Client: My target is an ASCH domain-containing protein from Nocardiaceae: MIFTDRVARGIASGKVTRVFRRWAAPRVRVGTKLHTKAGVVEIVSVDRVDTKDISDDDARAAGEQSLAALSATLRGTELDPVFRIEVRYTGPDERIELSDRADLSELEVGEISSALERLDRASRRGAWTTAVLVAVADNQGCRAAELATLLGREKESLKLDVRKLKNLGLTRSLDVGYEISSRGATYLRTIRSRSPA

My starting nanobody is: QVQLQESGGGLVQPGGSLRLSCAASGSTGRIYLMGWYRQPPGKQREWVATINEDGVTKYADSVKGRFAISRDNAKNTVYLQMNDLKPEDTAVYYCNAINIYGISWGQGTQVTVSS

The two are predicted to dock like this:
Amino acid sequence: MIFTDRVARGIASGKVTRVFRRWAAPRVRVGTKLHTKAGVVEIVSVDRVDTKDISDDDARAAGEQSLAALSATLRGTELDPVFRIEVRYTGPDERIELSDRADLSELEVGEISSALERLDRASRRGAWTTAVLVAVADNQGCRAAELATLLGREKESLKLDVRKLKNLGLTRSLDVGYEISSRGATYLRTIRSRSPA
Amino acid sequence: QVQLQESGGGLVQPGGSLRLSCAASGSTGRIYLMGWYRQPPGKQREWVATINEDGVTKYADSVKGRFAISRDNAKNTVYLQMNDLKPEDTAVYYCNAINIYGISWGQGTQVTVSS
């Protein structure tokens, strides 16, 4: 079960408490936790409903302007049942919290450095990780094309490499562009304090 | 803070050559990447060439085969050898450098290719 970014943000804000799906059978269970860009969403209830019984209150609770707008979101065949799914926001995704941690132990700094060194050794372009990380830090919000130009790189290969830094919790993707994470900023600050002037 | 000083710009006829230099001074430390960029009259700054600390070079398509970037790590200096210059190579040429503290830019040197 996948939410649009609009619906996920609506759930996180409390504006959206219901989701409607047309499925041959239930595809989620009560207590299921779903990870979205806005955080973790829990399934509170799953009820089969008749389309004639879907109300204006249901459309509002689903974050839609009207019953017609809600009906337009339903996919599948008209023979498939419709499910009314109550949802609630249960908090931020713990995987995203890794990137937001600002404190680093000596061991963690060493583990990050070792991971970056492995990435650099594996690259046919030679060492790249620190240059990319610094470029992101200096150009927060900058699009991939702009970073690629700044680094003299092809855009699509750069996007893959920034994703490797994201997987280490050192960068974050914005709606447009990239930023350094708190973990990445702390790592750079730590390495800077060890570098001779 | 890294301070970058470009030199070697000037006026040259089409088909001629110039060699640009960019010396890094100040708190340079390890420099991971150096590059050349240019801003033609009335246009946005565009990438020309880069060289990393391992000596791996990359070039924009418009300059491949005519321009060569090189680096002297002992002097913290990057060079751009520009051959077979064309009027469209007319621009202010900037160097940059990336170290652990950030990205630094030079002030630019004018290259004019004219009959």
């Amino acid at each position: 079960m996948i939410f649009t970014d609009r619906v996920a943000r609506g759930i996180a804000s409390g504006k959206v408490t219901r989701v409607f799906r047309r499925w041959a059978a239930p595809r989620v269970r009560v207590g299921t936790k779903l990870h979205t860009k806005a955080g973790v969403v829990e399934i509170v209830s799953v009820d089969r409903v008749d389309t004639k019984d879907i109300s204006d209150d249901d459309a509002r609770a689903a974050g839609e302007q009207s019953l017609a707008a809600l009906s337009a979101t339903l996919r599948g065949t008209e023979l498939d049942p419709v499910f009314r799914i109550e949802v609630r926001y249960t908090g931020p995704d713990e995987r995203i919290e890794l990137s937001d941690r600002a404190d680093l132990s000596e061991l963690e700094v060493g583990e990050i450095s070792s991971a970056l060194e492995r990435l650099d050794r594996a690259s046919r372009r030679g060492a790249w990780t620190t240059a990319v990380l610094v470029a992101v830090a200096d150009n927060q919000g900058c699009r991939a094309a702009e970073l690629a130009t700044l680094l003299g790189r092809e855009k699509e290969s750069l996007k893959l490499d920034v994703r490797k830094l994201k997987n280490l919790g050192l960068t974050r993707s914005l709606d447009v562009g990239y930023e350094i994470s708190s973990r990445g900023a702390t790592y750079l600050r730590t390495i800077r304090s060890r570098s001779p002037a | 803070q890294v301070q970058l000083q470009e030199s070697g710009g000037g006026l040259v006829q089409p088909g001629g050559s110039l060699r640009l230099s960019c010396a890094a001074s100040g708190s340079t430390g390890r420099i991971y990447l150096m590059g050349w960029y240019r801003q033609p009259p009335g246009k946005q700054r565009e990438w020309v060439a880069t060289i990393n600390e391992d000596g791996v070079t990359k070039y924009a398509d418009s300059v491949k085969g005519r321009f060569a970037i090189s680096r002297d790590n002992a002097k913290n200096t990057v060079y751009l050898q520009m051959n077979d210059l064309k009027p469209e190579d007319t621009a202010v040429y900037y160097c940059n450098a990336i170290n652990i503290y950030g990205i630094s830019w030079g002030q630019g040197t004018q290259v004019t290719v004219s009959s």

How does it sit?

Consultant: Every structure and binding outcome here is predicted rather than measured. Numbering is sequential along each chain; swaps are the nanobody's, and residues above 115 are the target's. CDR3 lies against helical residues including Val134, Asp138, Ile191 and Arg192. CDR1 meets Thr130, Ala131 and Leu151, while CDR2 reaches the Arg125–Ala127 loop. In the framework, Tyr37 hydrogen-bonds to the backbone of Thr149 and Leu150, and Trp47 rests on Gly152. This is our baseline.

Client: Gly29 in CDR1 grazes Pro196, and Asn96 in CDR3 grazes Leu150. Could G29Y with N96K weaken the interaction?

Consultant: Yes, it likely weakens it greatly, and no reliable pose emerges. Added bulk or a charge beside leucine may fit poorly.

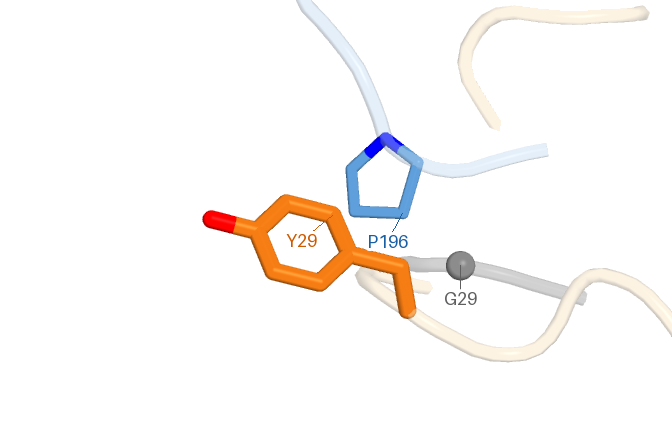
G29Y near target Pro196, with old side chains gray, new ones orange and target residues blue. In every panel, a dashed line is a polar contact in that particular model; a bond that most other predictions lack is treated as absent in the text.

Client: Asp54 in CDR2 bonds to Ala127's backbone. Ile103 in CDR3 packs against Ala135, Asp138 and Leu150, its backbone bonding to Asp138. Up, down or flat: binding after D54L with I103T?

Consultant: Far down, by prediction, with placement uncertain. Leucine's side chain cannot hydrogen-bond, and threonine offers less nonpolar surface; either could matter.

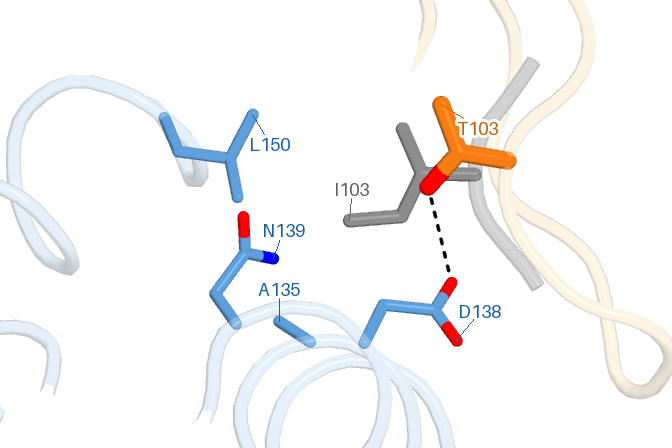
I103T beside Ala135, Asp138, Asn139 and Leu150.

Client: Gly102 in CDR3 brushes Val134, Asp138 and Arg192. Would G102S count as affinity-maturing?

Consultant: No, it erodes predicted affinity and leaves the pose in doubt. Such light contacts don't explain why.

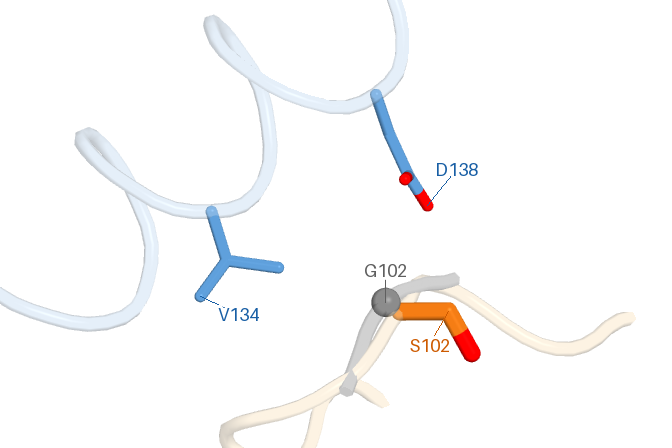
G102S beside Val134 and Asp138.

Client: I only have budget for mutants that improve binding. Does V56E with G102F qualify? Val56 in CDR2 leans on Arg125, and Gly102 has those light contacts.

Consultant: It doesn't; predicted binding drops sharply, with no dependable pose. Glutamate might pair with arginine, but valine's packing may matter more, or phenylalanine may sit badly.

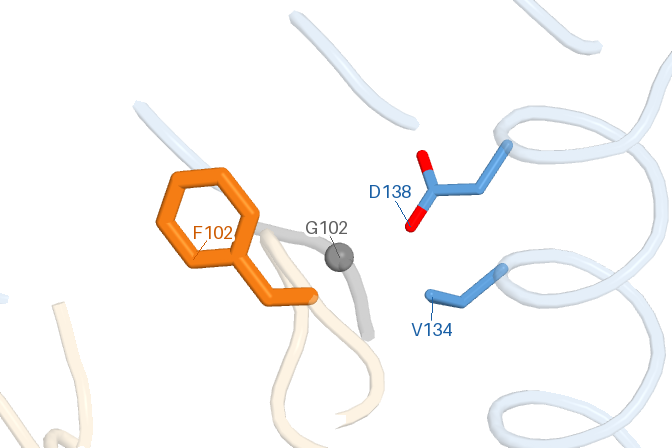
G102F beside Val134 and Asp138.

Client: Ile98 in CDR3 packs against Val134, and Ile103 against Ala135, Asp138 and Leu150. Could I98E with I103F weaken things?

Consultant: Yes, likely by a lot, and the pose is unresolved. A charge and a broad ring may suit this largely nonpolar patch poorly.

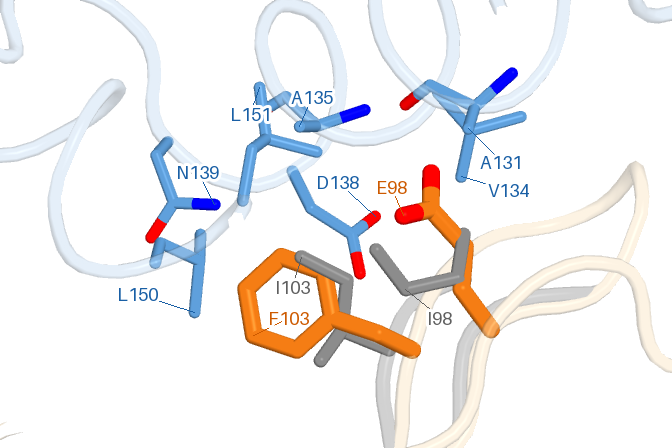
I98E and I103F overlaid on the earlier pose, near Val134, Ala135, Asp138 and Leu150.

Client: Asn52 in CDR2 hydrogen-bonds to Arg125's backbone. Up, down or flat after N52A?

Consultant: Down in the model, without a convincing pose. Alanine lacks the amide, suggesting that this bond helps anchor CDR2.

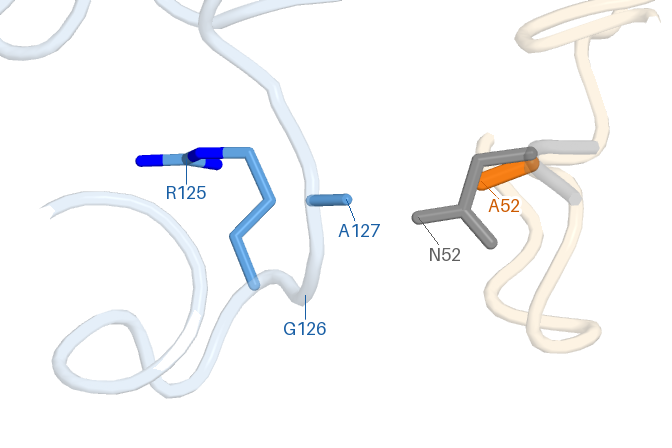
N52A beside Arg125, Gly126 and Ala127.

Client: Arg30 in CDR1 makes no lasting target contact. Would R30I mature affinity?

Consultant: No, computed affinity falls and placement becomes uncertain. The contacts offer no explanation.

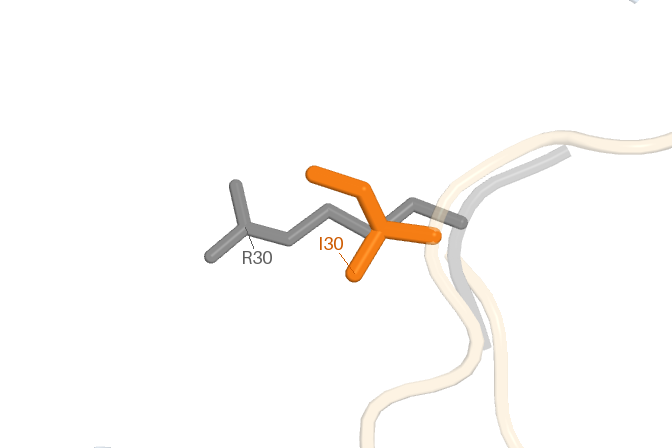
R30I, with no target residue close enough to draw.

Client: Tyr32 in CDR1 covers Thr130 and Ala131, while Asn52 and Asp54 bond to the target loop. Ile100 in CDR3 packs against Ile191 and Arg192, its backbone bonding to Arg192. Do Y32S, N52F, D54T and I100A together earn my budget?

Consultant: They don't; expected binding plunges, and no firm pose remains. Two packing side chains shrink and both loop-binding residues change, so the blame can't be divided.

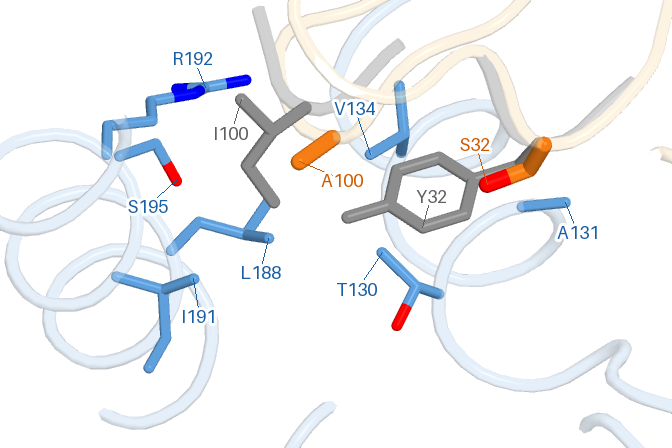
Y32S and I100A overlaid on the earlier pose, near Thr130, Ala131, Ile191 and Arg192.

Client: Ile31 in CDR1 has no steady contact, and Asp54 bonds to Ala127. In CDR3, Asn99 grazes Val134, and Tyr101 packs against Arg192 and bonds to its backbone. Could I31L, D54N, N99D and Y101F weaken binding?

Consultant: Unlikely; they should strengthen it, and all four enter the baseline. Asn54 keeps the Ala127 bond, Phe101 keeps the packing without its bond, and Ile98 gains Ala131. Leu31 stays clear, and Asp99 still grazes Val134. Conserving shape may help, but no single swap can take credit.

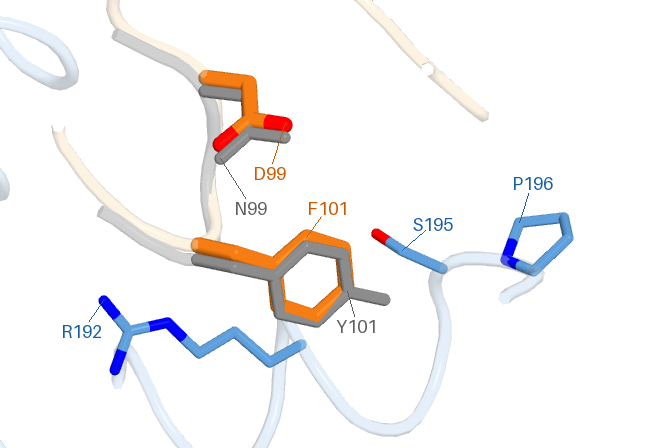
Y101F and N99D, with Arg192, Ser195 and Pro196.

Client: In CDR1, Arg30 has no steady contact and Leu33 packs against Leu151. Ile98 meets Ala131 and Val134, and Gly102 brushes the target. Up, down or flat after R30H, L33I, I98L and G102R?

Consultant: Steeply down, as modelled, with no trustworthy pose. Leucine and isoleucine branch differently, which could spoil close packing, though the other swaps may contribute.

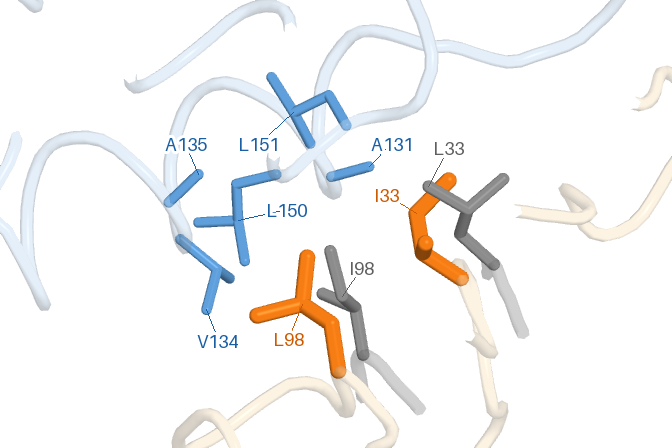
I98L and L33I, with Ala131, Val134, Ala135, Leu150 and Leu151.

Client: Val56 leans on Arg125, and Gly102 lies near Asp138. Would V56P with G102E mature affinity?

Consultant: No, predicted affinity erodes badly, and the pose is unsettled. Proline may distort CDR2, or Asp138 may repel glutamate.

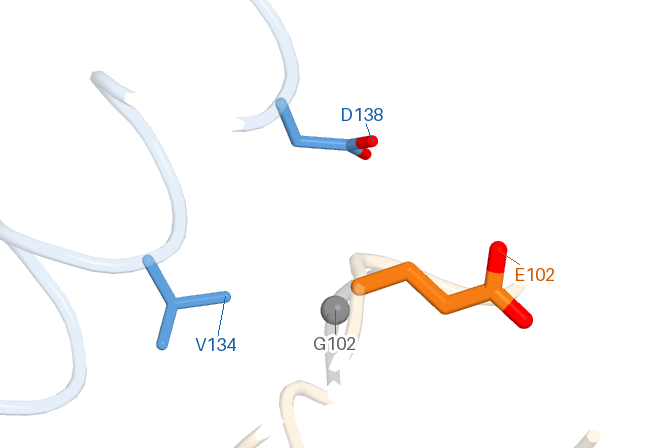
G102E beside Val134 and Asp138.

Client: Tyr32 covers Thr130 and Ala131, and Ile100 holds Ile191 and Arg192. Does Y32R with I100P qualify for my budget?

Consultant: It doesn't; computed binding falls heavily, without a clear pose. Arginine replaces a packing ring with a flexible charge, and proline constrains a backbone that bonds to the target. Both are plausible causes.

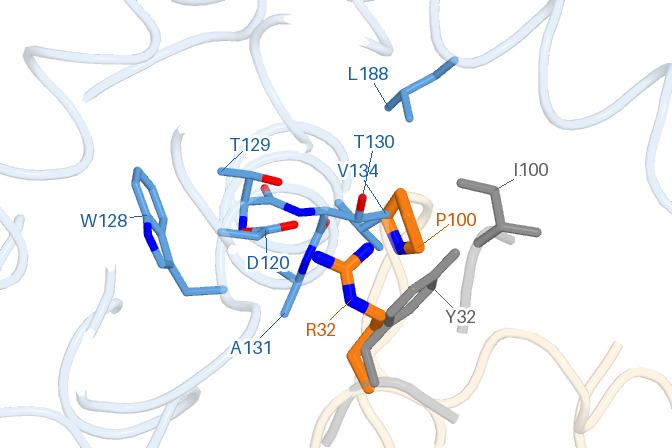
Y32R and I100P overlaid on the earlier pose, near Thr130, Ala131, Val134 and Leu188.

Client: Asn52 bonds to Arg125, and Gly102 brushes Val134, Asp138 and Arg192. Could N52R with G102R weaken the interaction?

Consultant: Yes, it likely weakens it severely, leaving placement doubtful. Losing Asn52's amide and putting a positive charge beside Arg125 could account for that, though neither swap is isolated.

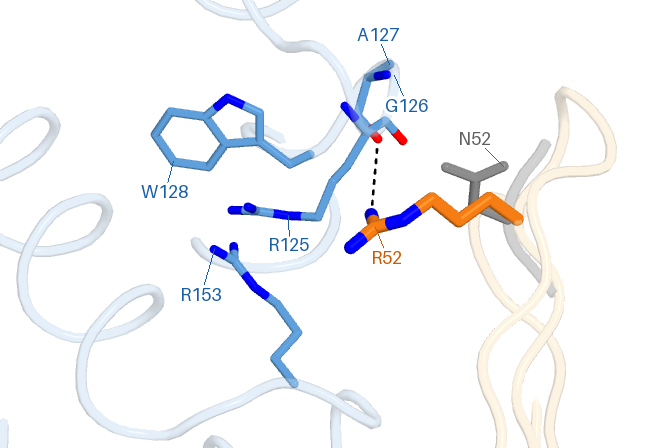
N52R among Arg125, Gly126, Ala127, Trp128 and Arg153.

Client: Asp99 grazes Val134, and Phe101 rests on Arg192. Up, down or flat after D99L with F101G?

Consultant: Far down, by prediction, with no secure pose. Glycine removes the ring lying against Arg192, a likely cost, but Leu99 may also matter.

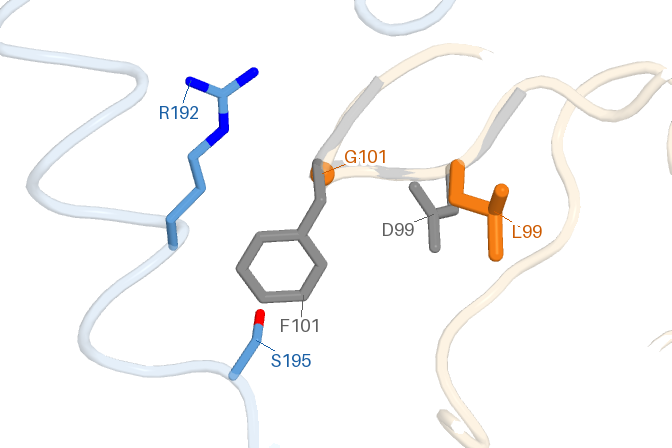
D99L and F101G overlaid on the earlier pose, near Arg192 and Ser195.

Client: Lys58 in CDR2 just reaches Gly152. Would K58N be affinity-maturing?

Consultant: Yes, predicted affinity rises greatly, and it joins the baseline. Asn58 also only grazes Gly152, so contacts don't explain the gain. Perhaps shedding a positive charge helps near the target's Arg153.

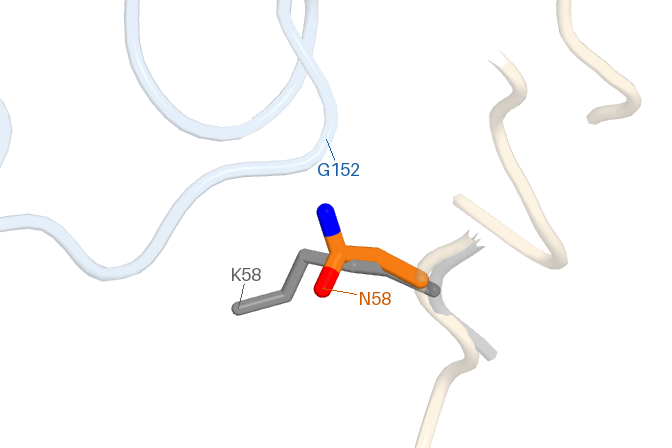
K58N beside Gly152.

Client: Thr57 in CDR2 has no steady contact, and Gly102 brushes Val134, Asp138 and Arg192. Is T57P with G102R worth my budget?

Consultant: It qualifies; modelled binding goes up, and both enter the baseline. Pro57 stays clear, and Arg102 only skims Val134 and Asp138. However, Asn58 now bonds to Gly152's backbone, Phe101's backbone bonds to Arg192, and Ile103 picks up packing against Leu150. The pair may settle the loops. Earlier losing mutants carrying G102R may therefore owe their losses to its partners or background.

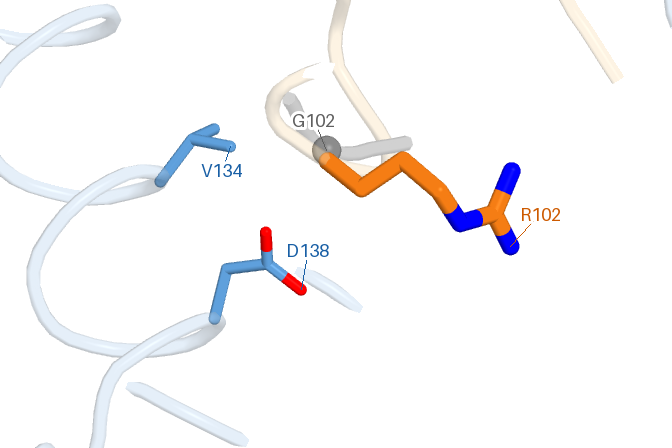
G102R beside Val134 and Asp138.

Client: Ile98 packs against Ala131 and Val134, and Ile100 against Ile191 and Arg192. Could I98Y with I100V weaken binding?

Consultant: Yes, likely by a wide margin, and the pose becomes unreliable. Tyrosine may crowd one site while valine underfills the other.

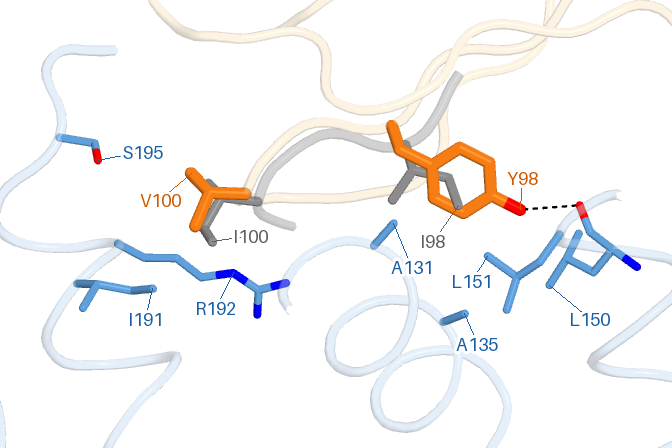
I98Y and I100V, with Ala131, Ala135, Ile191 and Arg192.

Client: Tyr32 covers Thr130 and Ala131, Asn52 bonds to Arg125, Phe101 holds Arg192, and Arg102 skims Val134 and Asp138. Up, down or flat after Y32F, N52G, F101Y and R102K?

Consultant: Down, as predicted. Tyr101 keeps the Arg192 contacts, Lys102 packs against Asp138, and the nanobody's Thr28 bonds to Ala197's backbone. But Phe32 loses Ala131, Gly52 loses steady contact, and the Asn54 and Asn58 bonds vanish. A loosened CDR2 probably outweighs the gains.

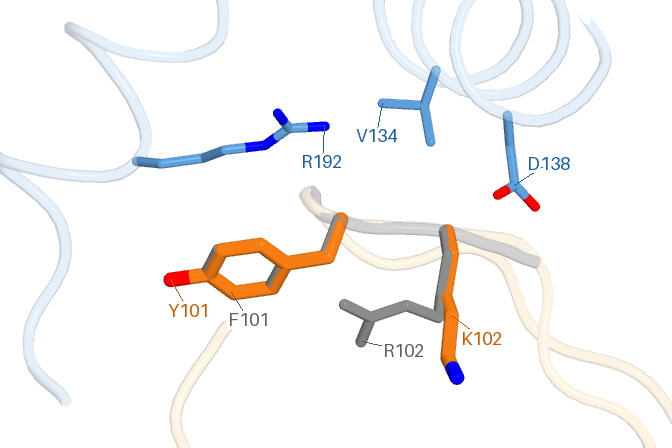
F101Y and R102K, with Val134, Asp138 and Arg192.

Client: Which design comes out best?

Consultant: The baseline carrying I31L, D54N, T57P, K58N, N99D, Y101F and G102R. It is predicted to bind far better than the start, with a confidently modelled interface: QVQLQESGGGLVQPGGSLRLSCAASGSTGRLYLMGWYRQPPGKQREWVATINENGVPNYADSVKGRFAISRDNAKNTVYLQMNDLKPEDTAVYYCNAIDIFRISWGQGTQVTVSS

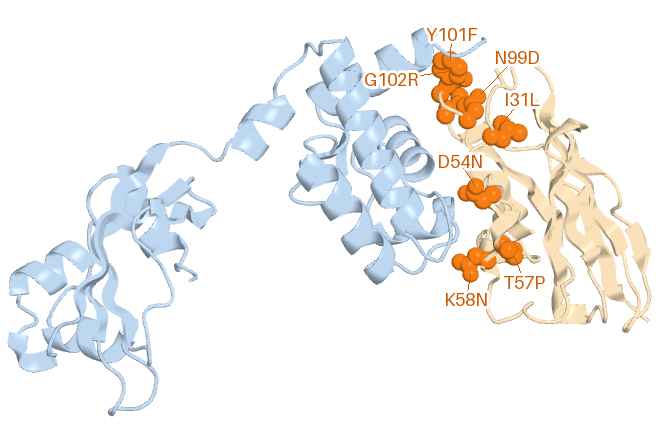
The final complex, target pale blue and nanobody pale orange, with changed side chains as orange spheres.

Client: What does this target want from a binder?

Consultant: The predictions favor closely fitting nonpolar side chains against its helices: Leu33, Ile98, Ile100 and Ile103, with rings at 32 and 101. Against its loops they favor compact amides at 52, 54 and 58 that bond to the target's backbone, with Val56 packing on Arg125. Framework Tyr37 and Trp47 and CDR2's Thr50 complete the interface, though none is varied here.

The predictions argue against removing Asn52's amide, restoring Lys58, or reshaping or charging the nonpolar packing residues, although that last lesson rests on combined swaps. Lightly engaged positions also need care: R30I and G102S each lower predicted binding, while the gains come from changes that leave the central isoleucines intact.